Researcher: The target is a putative PIN-family toxin component of a toxin-antitoxin system from the DPANN group.

Target sequence: MKVVLDTNVLVSATFWSVPSFQIMRLIDESKLELILSKDILIEYDFVVRSNEILDKITTMQQLAIAGAIQKILLKAKIIEPKIKLNVVKADPDDNIIIEAAVEGGADFIVSQDKHLTDLVAYGNIKILKPIEFLKILEREK

Starting minibinder: QSEEELPDEIVHVIADRYRGVIEEIARENPDMARQVSKISEKDEFIRVARKYLGDDPYLLEFFYKAYMYLKSQ

Predicted complex (target, then binder):
Amino acid sequence: MKVVLDTNVLVSATFWSVPSFQIMRLIDESKLELILSKDILIEYDFVVRSNEILDKITTMQQLAIAGAIQKILLKAKIIEPKIKLNVVKADPDDNIIIEAAVEGGADFIVSQDKHLTDLVAYGNIKILKPIEFLKILEREK
Amino acid sequence: QSEEELPDEIVHVIADRYRGVIEEIARENPDMARQVSKISEKDEFIRVARKYLGDDPYLLEFFYKAYMYLKSQ
Repeated sequence: MKVVLDTNVLVSATFWSVPSFQIMRLIDESKLELILSKDILIEYDFVVRSNEILDKITTMQQLAIAGAIQKILLKAKIIEPKIKLNVVKADPDDNIIIEAAVEGGADFIVSQDKHLTDLVAYGNIKILKPIEFLKILEREK
Repeated sequence: QSEEELPDEIVHVIADRYRGVIEEIARENPDMARQVSKISEKDEFIRVARKYLGDDPYLLEFFYKAYMYLKSQ
């Protein structure tokens, strides 16, 4: 099962926020395959190093972010999409998520972003909120 | 698993971006810094660092690799 997490889901998981953290645990246990693009990783790095984040966290939490980056790079399949999409006109960053999912052959996109979740799907790729995605995984048992 | 490691050049890029954080951690934990400055073996380094930095294996492994890299610069 291949999944793309949007940038904010990755950030939430880094700061131990459920349900995003639970999804990252499944990736760490190799129960899910994480697909990332270089663009998503660049955006993630930019967000976690922003003043909005740094003003709210300790030096130890900053070290934990560096460790999380290492884990993500180790566990993720990093791709570089060649396609450019304009599916979501309101937010170009959402198209980066869809591009990674299409090029990476993902089964799911996990996002809190209404522009993405309102699509419900893109072809065979299902778009779900983190809590909805975990419910599907529990049902598959 | 234990054989799954990032290339050193990628670890070094991350270490360079977080140099200030690593230096501040050492300043905040001078007893740890004094001890680990004399340790090159990974398991012994991590055993000491864990007492100060907690039990996150990804954090500890990153700190070891980054510290050794930055020290060599």

Modeller: All the structures and binding changes here are a model's predictions, not experimental observations.

Researcher: What does Ile14Leu + Lys65Arg do for the binder?

Modeller: It is superior by the score and becomes the template. Leu14 packs against the target's Ile69, as isoleucine does, and neither residue at binder position 65 makes a steady contact. The binder's Tyr58 gains contacts with target Gly67, Gln70 and Leu74, suggesting a subtle reseating, but neither mutation can be credited separately.

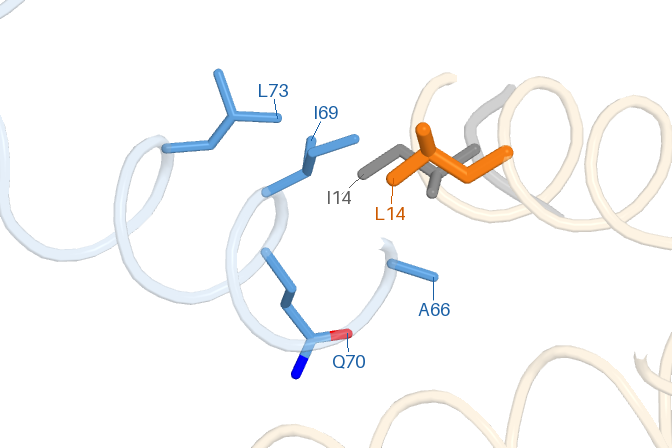
Ile14Leu beside target Ala66, Ile69, Gln70 and Leu73, with the old side chain gray, the new one orange and target residues blue. Throughout, dashed lines are the polar contacts of just the one model drawn; the discussion ignores those that don't recur across predictions.

Researcher: And Tyr58Asp on that template?

Modeller: That is far inferior by the score. The tyrosine hydrogen-bonds to target Asp28 and lies against Gly67, Lys71 and Leu74. Aspartate forms a salt bridge with Lys71, but gives up most of that packing and puts negative charge near Asp28, which probably outweighs the gain.

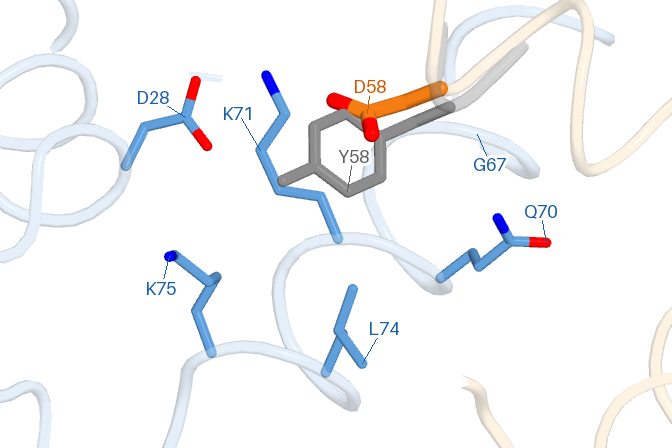
Tyr58Asp with target Asp28, Gly67, Lys71 and Leu74.

Researcher: What about Glu5Val + Phe62Tyr?

Modeller: The candidate is far inferior by the score, with no reliable placement on the target. In the template, Glu5 only grazes target Leu74, while Phe62 packs on Leu63 and Ala66. A hydroxyl may fit poorly in that nonpolar patch, though the mutations aren't separated.

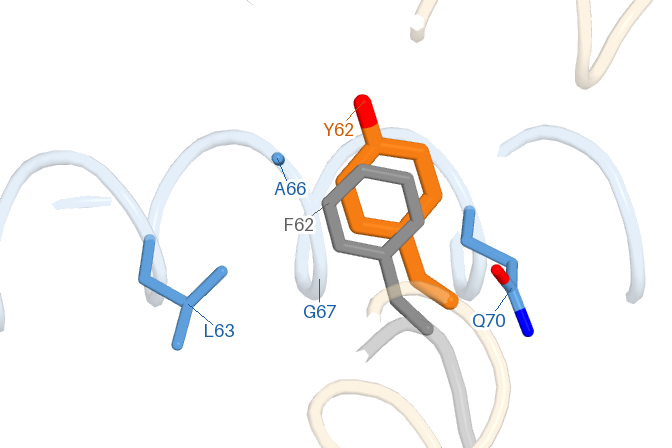
Phe62Tyr with target Leu63, Ala66, Gly67 and Gln70.

Researcher: How does Glu4Arg + Arg17His + Phe63Leu fare?

Modeller: By the score, it is inferior. Arg4 gains a hydrogen bond to the backbone of target Leu74. However, His17 loses arginine's salt bridge to target Asp45, and the smaller leucine at binder position 63 hardly reaches the target's own Leu63. Either loss could matter.

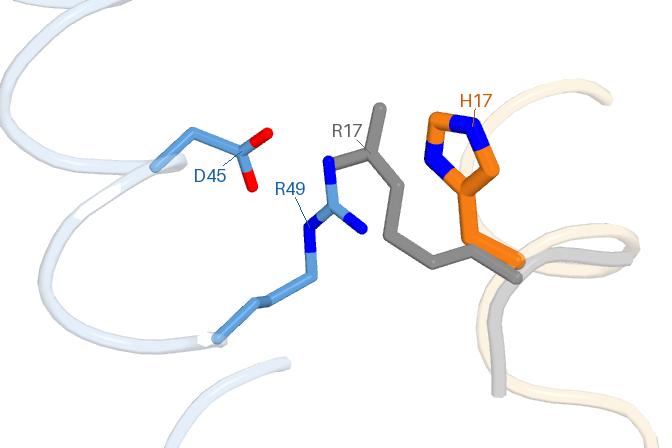
Arg17His with target Asp45 and Arg49.

Researcher: Suppose the binder takes Glu5Trp + Tyr18Ile.

Modeller: Then it is far inferior by the score, and its binding pose is uncertain. Glu5 has little contact to lose, but Tyr18 rests on target Ala66 and Ile69. The shorter, branched isoleucine may not fill the ring's place, although tryptophan could also be responsible.

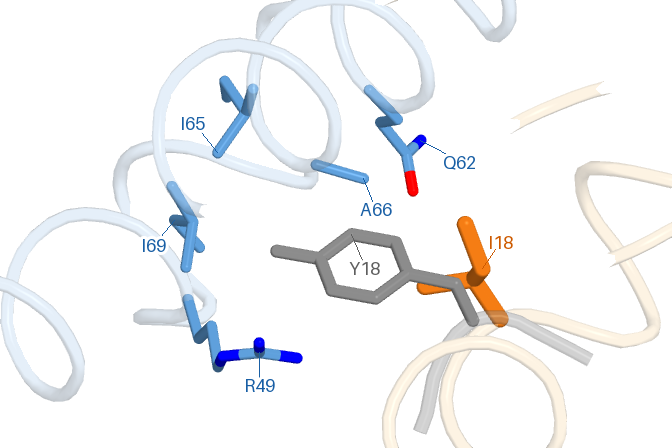
Tyr18Ile with target Arg49, Ala66 and Ile69.

Researcher: And Glu24Lys + Ile25Leu + Phe62Leu?

Modeller: This comes out far inferior by the score, without a trustworthy pose. The original residues cover adjoining target surface: Glu24 on Thr59, Ile25 on Thr59 and Met60, and Phe62 on Leu63 and Ala66. Reshaping them together may spoil the fit.

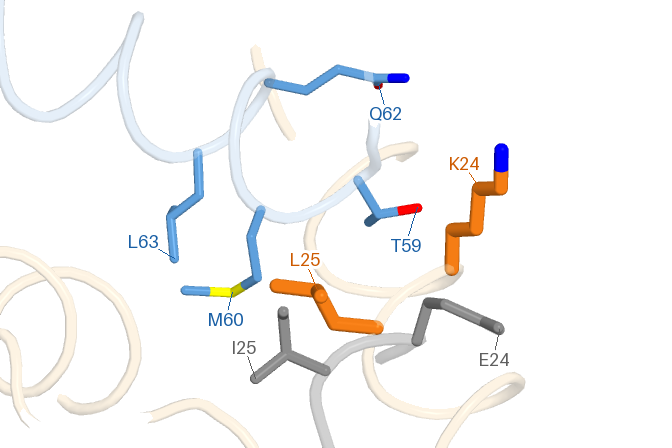
Ile25Leu and Glu24Lys with target Thr59, Met60 and Leu63.

Researcher: What happens with Ile25Phe alone?

Modeller: It is level by the score, so the template stays. The ring keeps target Thr59 and Met60 and also reaches Leu63. Meanwhile, binder Glu28 gains a hydrogen bond to target Thr59, but binder Glu24 and Tyr58 lose contacts. There seems to be room for bulk, without net benefit.

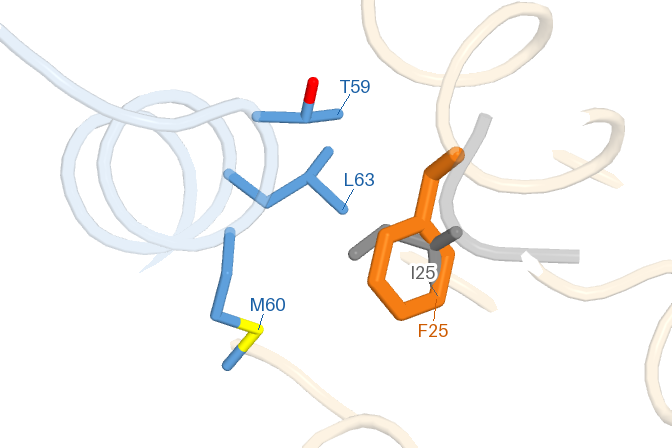
Ile25Phe with target Thr59, Met60 and Leu63.

Researcher: How about Tyr18Leu + Glu61Arg?

Modeller: That pair is far inferior by the score. Leu18 only brushes target Gln62 and Ala66, where tyrosine packs on Ala66 and Ile69, and binder Val21 slips off target Leu63. Binder position 61 just grazes target Gln70 either way, so losing the ring is the likelier cause.

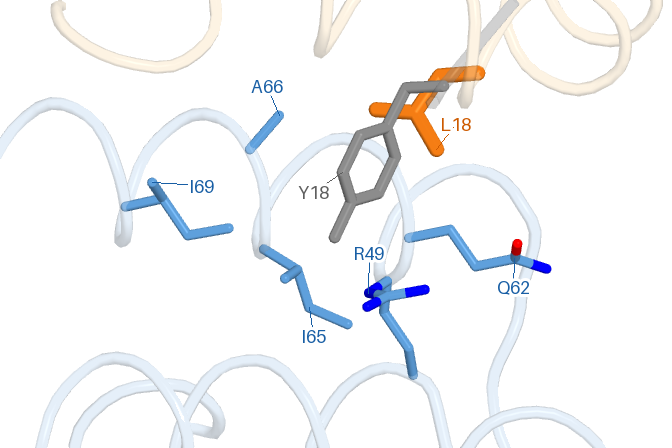
Tyr18Leu with target Gln62, Ala66 and Ile69.

Researcher: What comes of Glu5Tyr + Leu6Phe + Glu28Ser?

Modeller: A candidate that is far inferior by the score and cannot be placed with confidence. Of the replaced residues, only Leu6 packs firmly, against target Gln70, Leu73 and Leu74. A rigid ring might crowd that spot, but there are no dependable new contacts to confirm it.

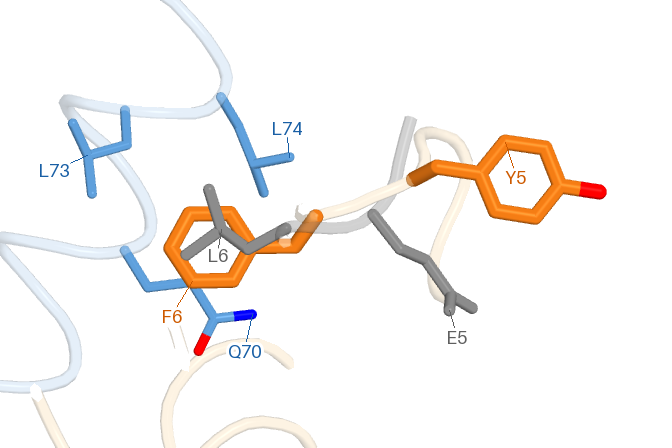
Leu6Phe and Glu5Tyr with target Gln70, Leu73 and Leu74.

Researcher: And Pro7Lys?

Modeller: It proves superior by the score and is the new template. Proline has no steady target contact. Lysine packs on target Leu73 and Ile78 and hydrogen-bonds to the Leu73 backbone. The binder's Leu6 moves from the target's helix onto its strand, at Ile78 and Ile79, and binder Glu3 hydrogen-bonds to the Ile78 backbone. Both the new side chain and release from proline's backbone constraint may help this end settle.

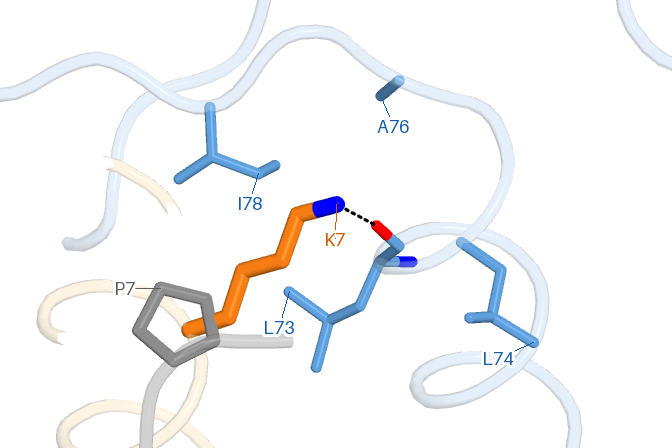
Pro7Lys with target Leu73, Leu74, Ala76 and Ile78, the old binder laid onto the new pose.

Researcher: What does Ile25Val + Leu59Gln + Phe62Glu do?

Modeller: By the score it is far inferior, and no convincing pose emerges. The template's three residues cover a largely hydrophobic target stretch, including Met60, Leu63, Ala64 and Ala66. Shrinking one and making the others polar or charged probably weakens the predicted binding there.

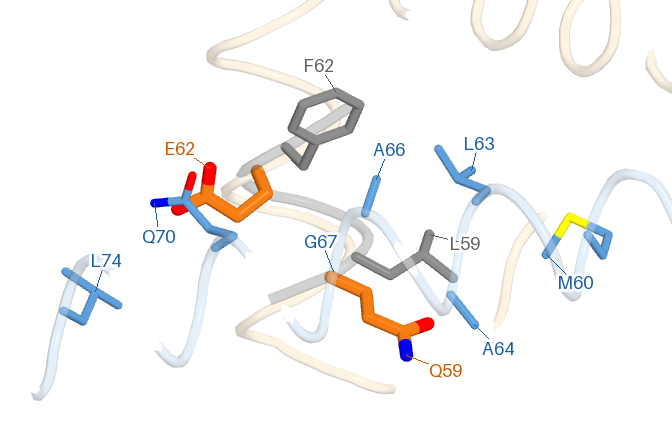
Phe62Glu and Leu59Gln with target Leu63, Ala64 and Ala66, the variant laid onto the earlier design's pose.

Researcher: How does Val11Phe + Val13Tyr + Arg17Ser compare?

Modeller: It is superior by the score, and all three mutations enter the template. Tyr13 keeps valine's contact with target Ile42 and adds packing and a hydrogen bond to Asp45. Ser17 gives up the salt bridge to Asp45, but hydrogen-bonds to target Arg49 without setting a positive charge beside it. Phe11, like valine, only skims target Gln70 and Leu73. Binder Lys7 also gains backbone partners at target Leu74 and Ala76. The credit belongs to the set.

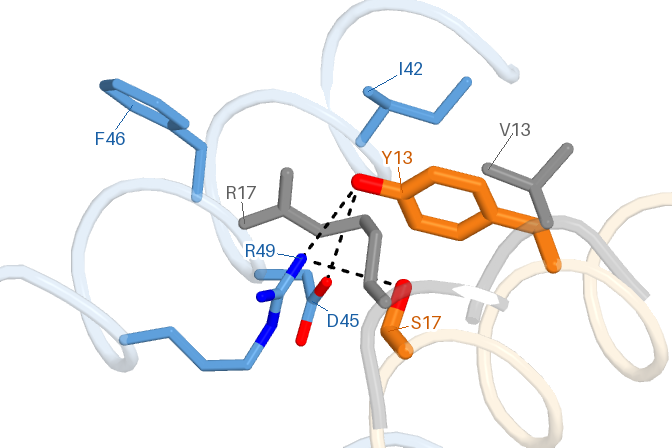
Val13Tyr and Arg17Ser with target Ile42, Asp45 and Arg49.

Researcher: What if three positions revert, with Lys7Pro + Tyr13Val + Arg65Lys?

Modeller: The result is far inferior by the score. Pro7 and Val13 make no steady target contacts, and Lys65 loses the hydrogen bond that arginine now makes to target Gln70. Binder Glu3 and Leu6 also lose contacts with target Ile78, consistent with undoing the earlier gain at position 7.

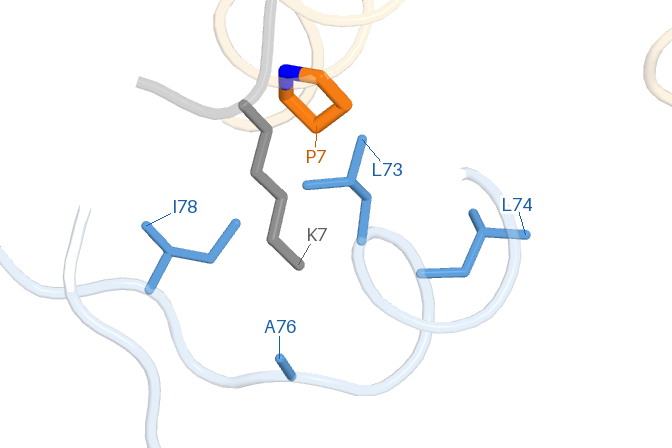
Lys7Pro with target Leu73, Leu74, Ala76 and Ile78.

Researcher: And Leu6Lys?

Modeller: The two are about equal by the score, so Leu6 stays. Lysine packs on target Ile78 and Glu80 just as leucine does, presumably because its long hydrocarbon stem can stand in.

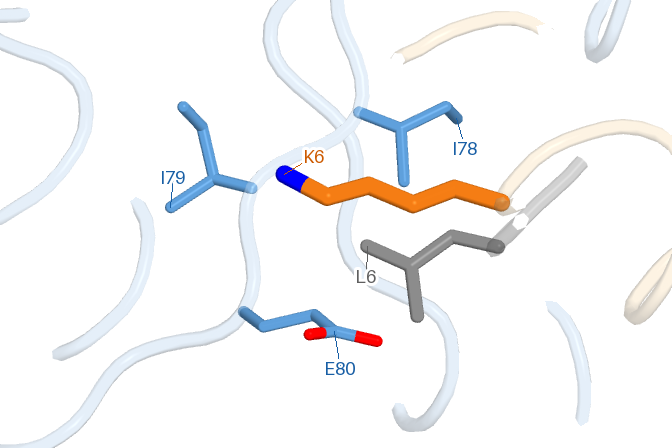
Leu6Lys with target Ile78, Ile79 and Glu80.

Researcher: What about Lys7Val + Tyr13Met?

Modeller: It is comparable by the score, leaving the template unchanged. Val7 still packs on target Leu73 and Ile78, and Met13 on Ile42, while binder Leu14 picks up target Gln70. The hydrogen bonds from both replaced residues disappear, which suggests that packing matters more than those bonds.

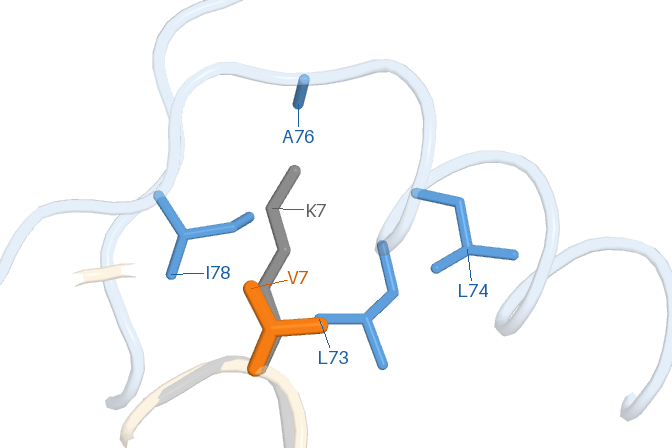
Lys7Val with target Leu73, Leu74, Ala76 and Ile78.

Researcher: How does Leu6Val + Tyr18Glu do?

Modeller: It ends up far inferior by the score. Val6 makes only glancing contact with target Lys38 and Ile78. Glu18 forms a salt bridge with target Arg49 and keeps Ala66, but loses the hydrogen bond tyrosine now makes to Asp45. Binder Ile10 and Tyr13 lose packing too, so the salt bridge apparently cannot offset a looser helix fit.

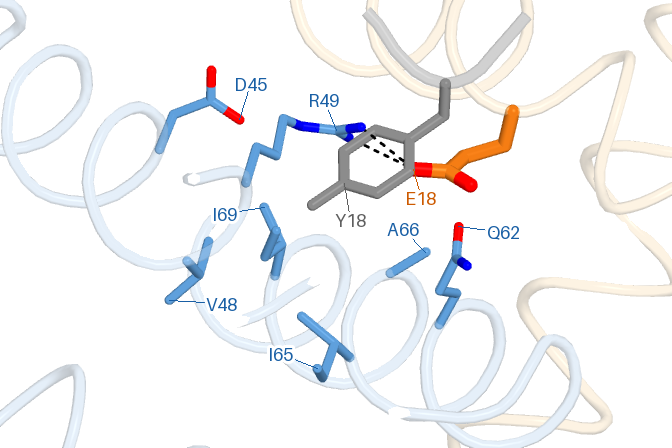
Tyr18Glu with target Asp45, Arg49 and Ala66.

Researcher: And Leu6Asp?

Modeller: Aspartate is inferior by the score. It scarcely reaches target Ile78, and binder Tyr13 loses its hold on target Asp45. Since lysine is tolerated here, the likely trouble is a short side chain, perhaps also negative charge near target Glu80.

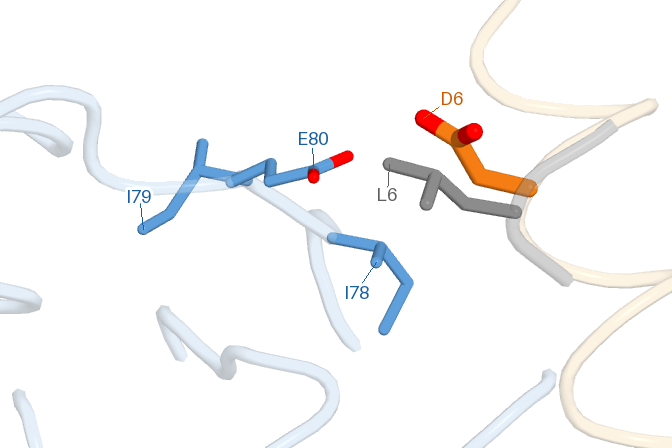
Leu6Asp with target Ile78, Ile79 and Glu80.

Researcher: What of Lys7Leu + Val21Ile + Phe62Tyr?

Modeller: That combination is far inferior by the score. Leu7 keeps the packing on target Leu73 and Ile78 but loses the hydrogen bonds, much as valine does. Ile21 retains target Gln62 and Leu63, while Tyr62 loses only target Gly67. These small differences don't explain the drop, though both candidates carrying Tyr62 fare badly.

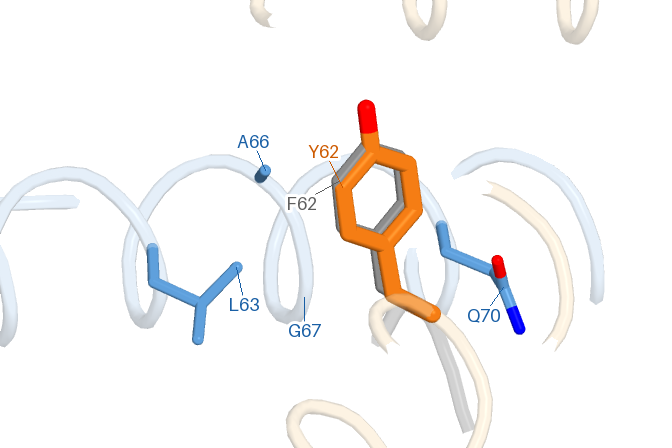
Phe62Tyr with target Leu63, Ala66, Gly67 and Gln70.

Researcher: Which design is best overall?

Modeller: The template carrying Pro7Lys + Val11Phe + Val13Tyr + Ile14Leu + Arg17Ser + Lys65Arg. It is far superior to the start by the score, with a confidently predicted interface.

Final sequence: QSEEELKDEIFHYLADSYRGVIEEIARENPDMARQVSKISEKDEFIRVARKYLGDDPYLLEFFYRAYMYLKSQ

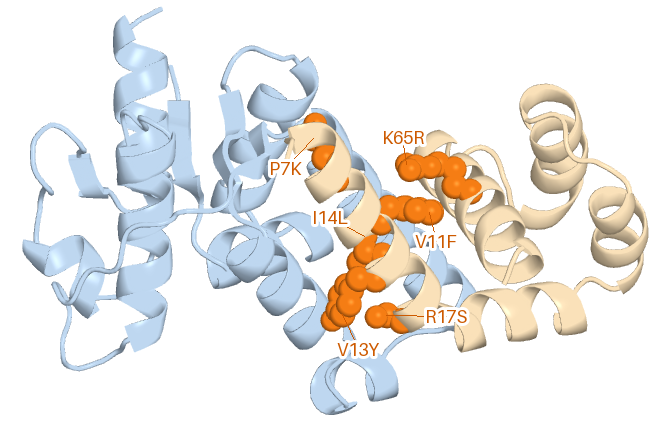
The whole final complex, with the target pale blue, the binder pale orange and side chains that differ from the start as orange spheres.

Researcher: So what does this target want from a binder?

Modeller: The predictions favor hydrophobic coverage of the target helix running from Met60 to Leu73, supplied by the binder's Leu14, Val21, Ile25, Leu59, Phe62 and Phe63, with tyrosines at 18 and 58. Binder position 25 also accepts phenylalanine.

Near target Leu73 and Ile78, they favor a residue that can pack at binder position 7, such as lysine or valine, and leucine or lysine at 6. Tyrosine or methionine at binder position 13 covers target Ile42. Binder Ser17 and Arg65 offer hydrogen bonds to target Arg49 and Gln70, though neither is tested alone.

They disfavor proline at binder position 7, aspartate at 6 or 58, and trading aromatic packing for a salt bridge. Every candidate replacing binder Tyr18 or Phe62 is far inferior by the score, so both are best kept, although those mutations always come with others.